Client: A phenylalanine on a helix, two places before a loop tyrosine, stands out on this target, a bacterial DUF5615 domain-containing protein. The binder is a nanobody, numbered sequentially rather than by an antibody scheme.

Target: MRFLIDAQLPIRLARLLREFGYDTIHTRELPAQNKTPDSTINLISLQDKRIVITKDSDFVNSFLASQKPYKLLLISTGNIKNSDLEALFVANLGAMVKLLDQHSYIEVSRDSITVHC

Starting nanobody: QVQLQESGGGLVQPGGSLRLSCAASGFTFKDSIMNWVRQAPGEGREWVSSILPKGDRTYYADSVKGRFTIARDNVKNTLYLLMDSLKSDDTAVYYCARQNPGGAGVTDEDFSWGQGTQVTVSS

Predicted starting complex, target first:
């Protein structure tokens, strides 16, 4: 299972997922870095079968309308410290991965995981 | 064969402290994410704390932040949980758990588990 983390999220989250053994890249590691367009993120997601992790609800519209990206993990925690976001992933990564094996769009808040489709 | 042996549990009064230890063998401890998980009577398992292989990052459940400290000794292959300001709600069996390679969660299949050590906090 592979991930692509959007620029609005910290690169240290990509490092954390790599520690768990997942092939993960952050948009900062791409040639255009923080200027990488959403269309490029969606293309990489489809080509490499990378689940996009993002806070940006614009990816939801693209996913529902066009089936891009490959799969979507939406973060809806609001303002959150990097350490608290990492703890949320450490605590819940198994549940997220199991749901993303069977589903293509899930949403993660501070207190719940919602399956959309 | 992965072996995890917890120790240091016991009976303590509220406000007290305990130090849990977990002796690890049968795997490369220094390359593993290590966890503490607890289970109160009649409850599901609750994640408590995690530590990355190098020990450079630690993570805590909100219920224990500021009171518990996870640590590791990669020379002695030992995981620790230092518990301060204990409350009755901390009463549980505490498990040492190794994150299995490619494992991603809180299911029994994603971890190798110890036998557990009982912590009881009562006035």
């Amino acid at each position: 299972m592979r991930f692509l983390i959007d620029a609005q999220l910290p690169i240290r989250l990509a490092r954390l997922l790599r520690e768990f053994g997942y092939d993960t890249i952050h948009t900062r590691e791409l040639p255009a870095q923080n200027k990488t367009p959403d269309s490029t993120i969606n293309l990489i997601s489809l080509q490499d079968k990378r689940i996009v992790i993002t806070k940006d609800s614009d990816f939801v519209n693209s996913f529902l309308a066009s089936q891009k990206p490959y799969k979507l993990l939406l973060i809806s925690t609001g303002n959150i410290k990097n350490s608290d976001l990492e703890a949320l992933f450490v605590a819940n990564l198994g549940a997220m991965v199991k749901l993303l094996d069977q589903h293509s769009y899930i949403e993660v808040s501070r207190d719940s995981i919602t399956v959309h489709c | 064969q992965v072996q995890l042996q917890e120790s240091g549990g016991g009976l303590v009064q509220p406000g007290g402290s305990l130090r849990l230890s977990c002796a690890a063998s049968g795997f490369t401890f220094k390359d593993s994410i290590m966890n503490w998980v607890r289970q109160a009577p009649g409850e599901g398992r609750e994640w408590v704390s995690s530590i990355l292989p190098k020990g450079d990052r630690t993570y805590y459940a909100d219920s224990v932040k500021g009171r518990f400290t996870i640590a590791r000794d990669n020379v002695k292959n030992t995981l620790y949980l230092l518990m301060d300001s204990l409350k009755s709600d901390d009463t549980a069996v505490y498990y040492c758990a190794r994150q299995n390679p490619g494992g991603a969660g809180v299911t029994d299949e994603d971890f190798s588990w110890g036998q557990g050590t009982q912590v009881t906090v009562s006035s």

Consultant: Every structure and binding effect we discuss is computed, not measured.

Client: The first candidate makes the replacement A104T in the binder's CDR3. What happens?

Consultant: The starting design has no reliable pose, so A104 has no assignable partners. The candidate ranks worse, and its placement is uncertain too.

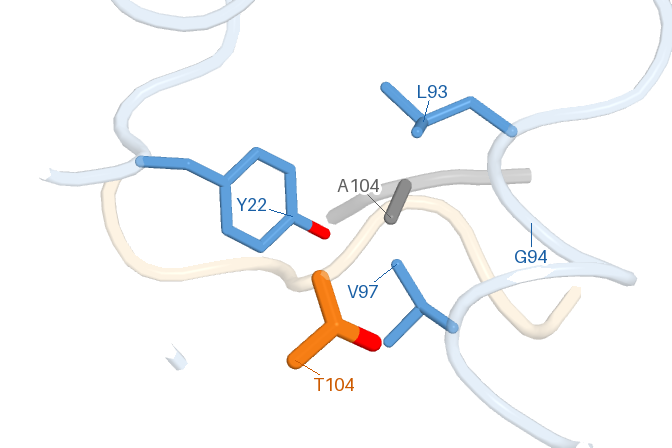
A104T near target Y22, L93 and G94, with the old side chain gray, the new one orange and target residues blue. Each close-up shows one of several predicted models, with close polar atoms joined by dashes; the description keeps to bonds found in a majority of the models.

Client: What about S50Y+L52I+G103Y, spanning CDR2 and CDR3?

Consultant: The original contacts are unknown, and predicted binding is weaker. Adding two aromatic rings and rebranching the leucine yields no dependable interface.

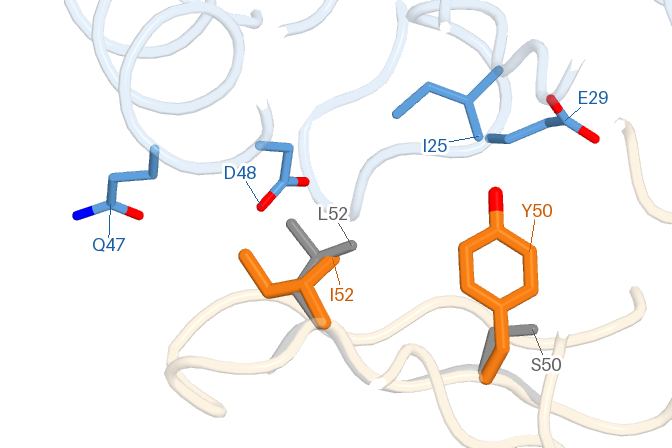
S50Y+L52I near target I25, E29, Q47 and D48, with the old binder overlaid on the new pose.

Client: And G102N+G105Q+E109L, all in CDR3?

Consultant: None has an established partner, and the combination underperforms in silico. Losing two glycines may restrict the loop, but no trustworthy pose supports that guess.

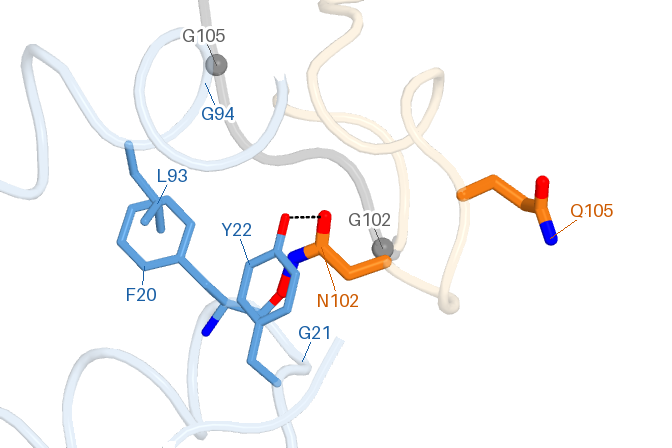
G102N+G105Q near target F20, Y22 and L93.

Client: How does G103W fare alone?

Consultant: G103 cannot be placed against the target. With tryptophan the design is a poorer predicted binder, and the large ring finds no definite site.

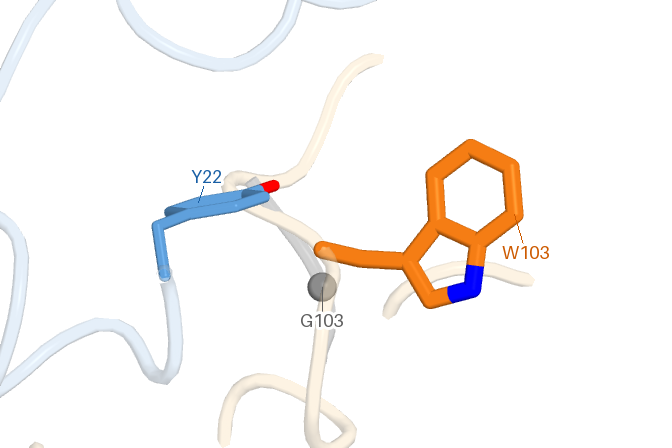
G103W beside target Y22.

Client: What does Y59I do in CDR2?

Consultant: The tyrosine's partners are unresolved, and isoleucine ranks worse. It removes a ring and a hydroxyl, but with docking uncertain I cannot say which matters.

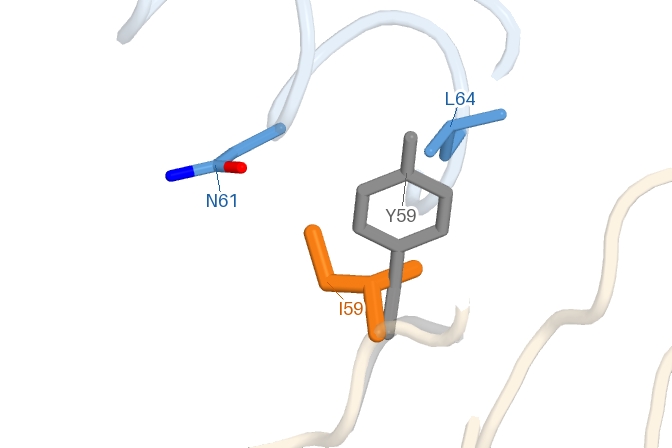
Y59I near target N61 and L64, with the old binder overlaid on the new pose.

Client: Suppose we take Y59N+G102M+T107Y?

Consultant: Again there are no firm starting contacts. This is predicted to bind worse, the pose stays unsettled, and no single replacement can be blamed.

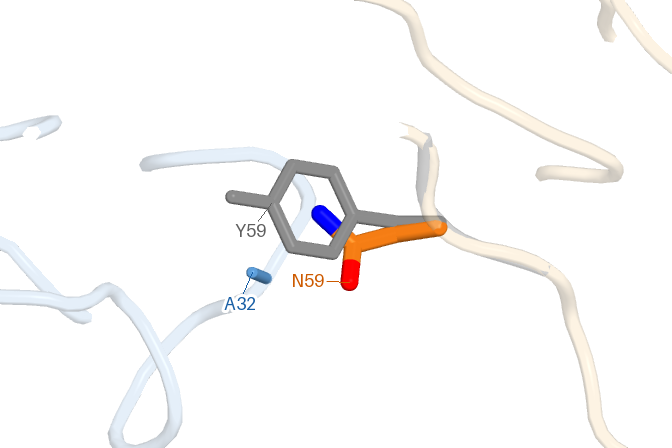
Y59N near target A32, with the old binder overlaid on the new pose.

Client: And P53S+Y59F in CDR2?

Consultant: Neither original residue has a known partner, and the candidate ranks about the same, still without convincing docking. Keeping a ring at 59 may make the change tolerable. The starting sequence remains the working design.

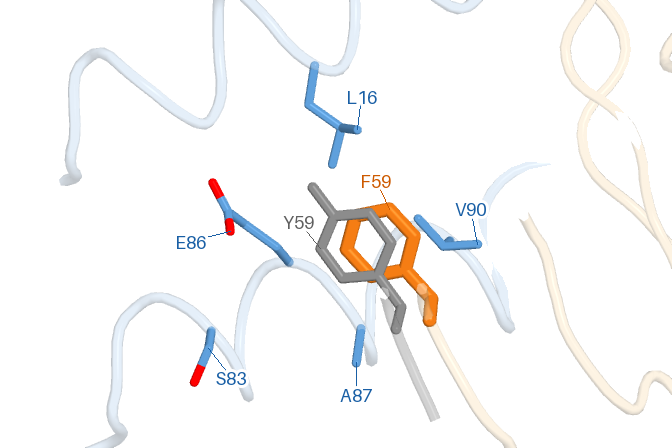
Y59F near target L16, E86, A87 and V90.

Client: What of I33T+L52V+R57P, across CDR1 and CDR2?

Consultant: Their original contacts are unclear, and the set underperforms in silico. It shrinks two hydrophobic side chains and trades a charge for rigid proline, but no reliable structure explains the result.

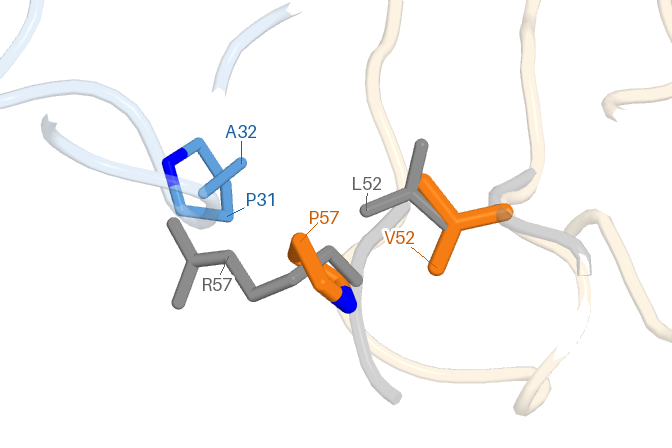
L52V+R57P near target P31 and A32, with the old binder overlaid on the new pose.

Client: What about D108G in CDR3?

Consultant: D108 has no assignable contact. This candidate ranks better and becomes the working design. A pose can now be read, although G108 makes no consistent contact itself. Removing the charge or freeing the backbone may let the loop settle.

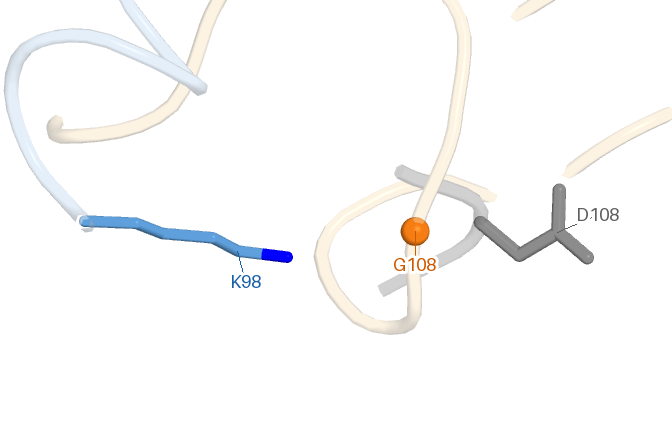
D108G near target K98.

Client: How does A104G+T107D compare with that?

Consultant: A104 rests against target L93 and shares a backbone hydrogen bond with target G94, while T107 has no lasting partner. Predicted binding is essentially unchanged, so the pair is not kept. G104 retains that bond and adds one from its backbone to target Y22, perhaps offsetting the lost packing. D107 only grazes target K98.

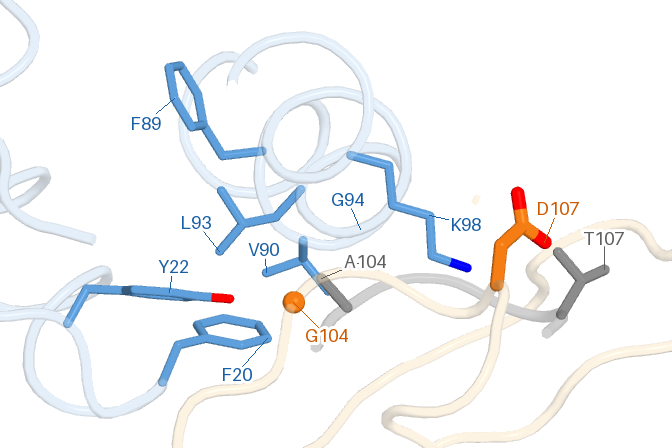
A104G+T107D near target Y22, L93, G94 and K98.

Client: And A104G+T107D+F111T?

Consultant: A104 and T107 start as before, and F111, also in CDR3, has no stable target contact. This ranks far better and becomes the working design. The G104 backbone bonds to target Y22, while D107 now lies against target G94 and hydrogen-bonds to the backbone of target G94 and A95. A carboxylate suits exposed backbone NH groups.

Only F111T separates this from the previous candidate, so it makes the difference in this background. T111 has no steady partner either, suggesting an indirect effect on loop shape.

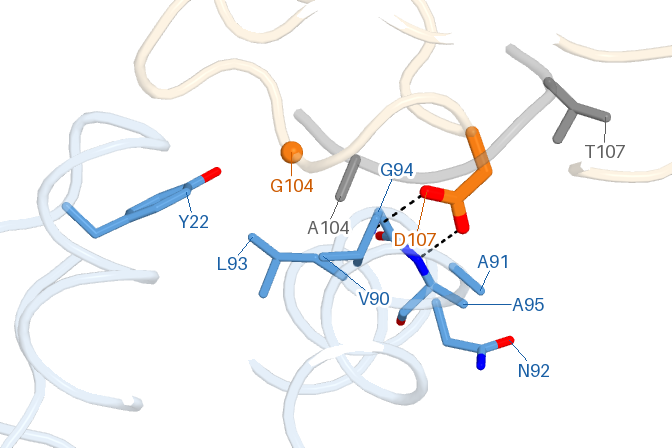
A104G+T107D near target Y22, G94 and A95.

Client: What follows from P53S+G102S+G105L?

Consultant: P53 brushes target E19, and G105 skims target F20, L93 and G94. The G102 backbone hydrogen-bonds to target Y22 and the backbone of target F20. Predicted binding is far weaker.

New contacts do form: S53 bonds to target E19, L52 leans on it, L105 meets target V90 and A91, and G103 bonds to target Y22. But S102 loses the bond to target F20, G104 its bond to target Y22, and D107 its hold on target G94. The gains apparently cannot repay a displaced CDR3.

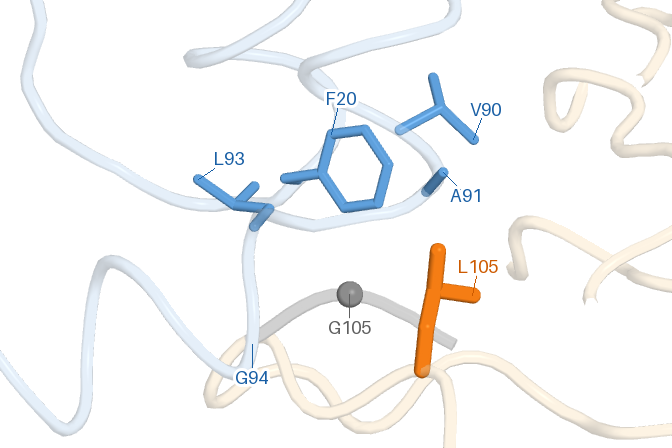
G105L near target F20, V90 and A91.

Client: How about Q99T+G102Y+D107G?

Consultant: Q99 in CDR3 sits against target F20, while G102 and D107 make the bonds just described. This is a far poorer predicted binder. T99 keeps the packing and P101 gains a backbone bond with target G21, but Y102 merely grazes target F20 and G107 disengages. Losing both sets of hydrogen bonds is the likely cost.

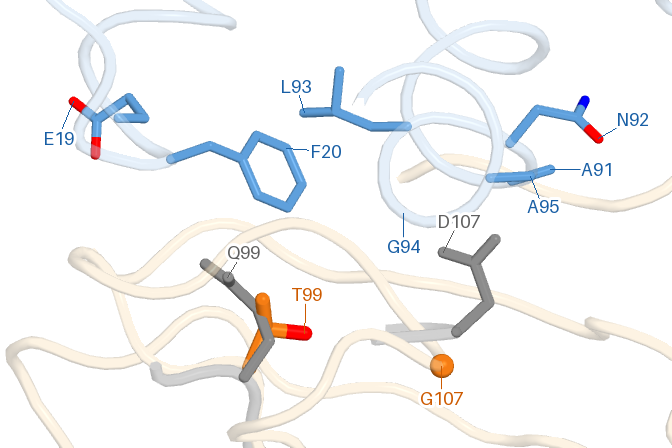
Q99T+D107G near target F20, G94 and A95.

Client: And G102L+G108T?

Consultant: G102 bonds to target F20 and Y22, and G108 lightly touches target G94. The pair ranks far worse, and the pose becomes unreliable. The loop may need glycine's small size or flexibility at one or both positions.

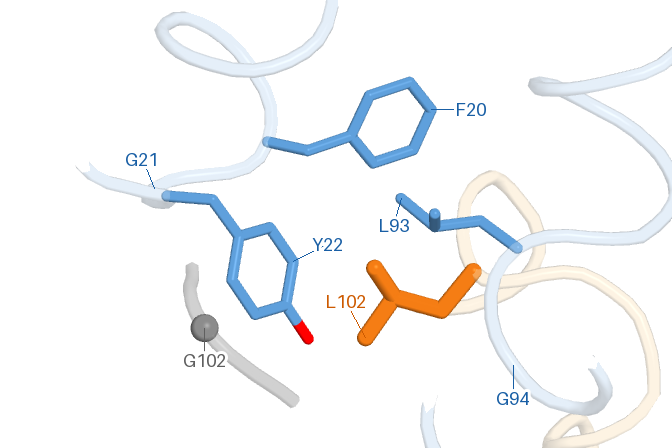
G102L near target F20, G21 and Y22, with the variant overlaid on the earlier design's pose.

Client: What does Q99T+G103H give?

Consultant: Q99 lies against target F20, and G103 just reaches target Y22. The candidate outperforms the working design in silico and takes its place. T99 and H103 make much the same contacts, while E109 gains a salt bridge with target K98. A subtle loop shift could explain this, though neither replacement can be credited alone.

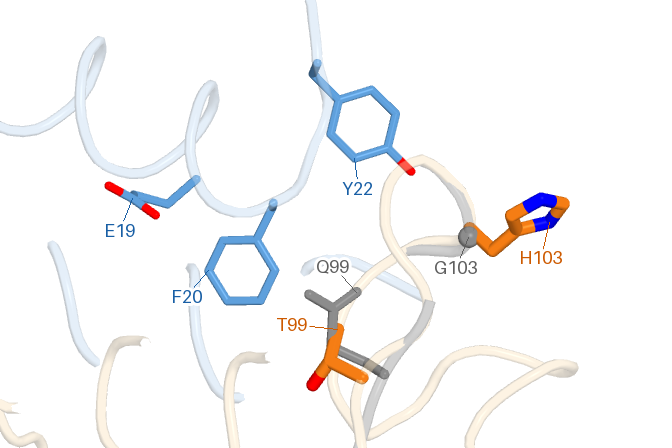
Q99T+G103H near target E19, F20 and Y22.

Client: Then T99S+E109Y?

Consultant: T99 packs against target F20, and E109 pairs with target K98. This is predicted to bind worse. Serine, a methyl group smaller, hardly reaches the ring, and Y109 finds no steady partner. R57 also stops packing against target R12, and D107 against target N92. Lost packing and lost charge pairing may both contribute.

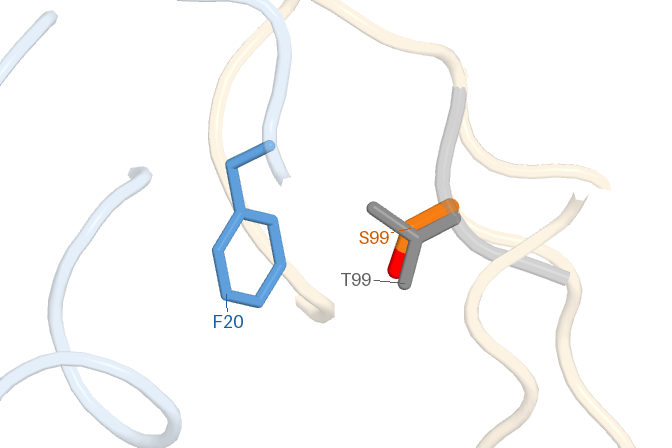
T99S beside target F20.

Client: And G104A+D107G?

Consultant: G104 bonds to target Y22. D107 nestles against target N92 and G94 and bonds to the backbone of target G94 and A95. The candidate ranks far worse. A104 keeps its bond and adds packing on target G94 and V97, but G107 lets go. The E109 salt bridge and R57's packing on target R12 also vanish. Losing the aspartate seems the likelier cause, though D107G never appears alone.

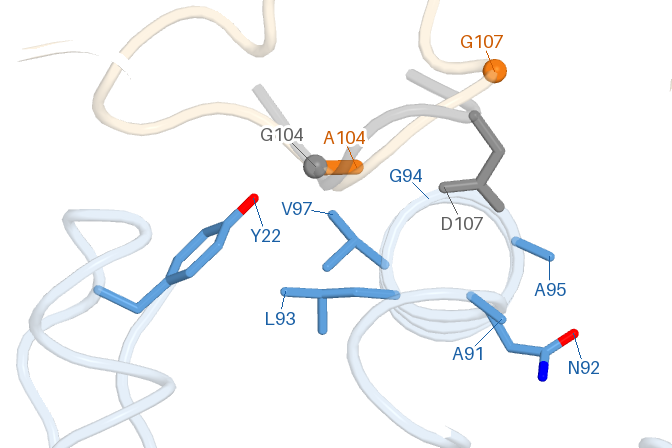
G104A+D107G near target Y22, N92, G94 and A95.

Client: Which design comes out best overall?

Consultant: The one carrying Q99T+G103H+A104G+T107D+D108G+F111T. It ranks far better than the start and has a confidently predicted interface.

Its sequence: QVQLQESGGGLVQPGGSLRLSCAASGFTFKDSIMNWVRQAPGEGREWVSSILPKGDRTYYADSVKGRFTIARDNVKNTLYLLMDSLKSDDTAVYYCARTNPGHGGVDGEDTSWGQGTQVTVSS

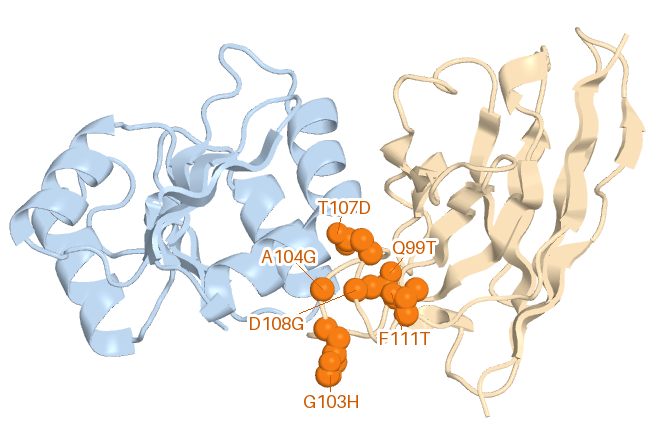
The final complex, with the target pale blue, the binder pale orange and side chains that differ from the start as orange spheres.

Client: So what does this target want from a binder?

Consultant: The predictions favor a CDR3 that brings its backbone close to the target. Glycines at 102 and 104 bond to target Y22, with G102 also holding the backbone of target F20, and aspartate at 107 caps the backbone of target G94 and A95. Position 99 suits a side chain large enough to reach target F20, such as threonine, and 109 an acid for target K98. Glycine at 108 and threonine at 111 seem to help indirectly.

Elsewhere the model favors hydrophobic cover for the helices: I33 on target E19 and F20, framework W47 on target A87, V90 and A91, and Y59 on target L16, A87 and V90, with a hydrogen bond to target E86. The basic R57 and K65 pair with target E86 and D84, although R57 sits near the like-charged target R12, and binder D62 near target D84.

The predictions argue against removing the acids at 107 and 109 or adding a side chain at 102, though that evidence comes from combined replacements. Above all, they disfavor extra packing bought at the expense of CDR3's hydrogen bonds.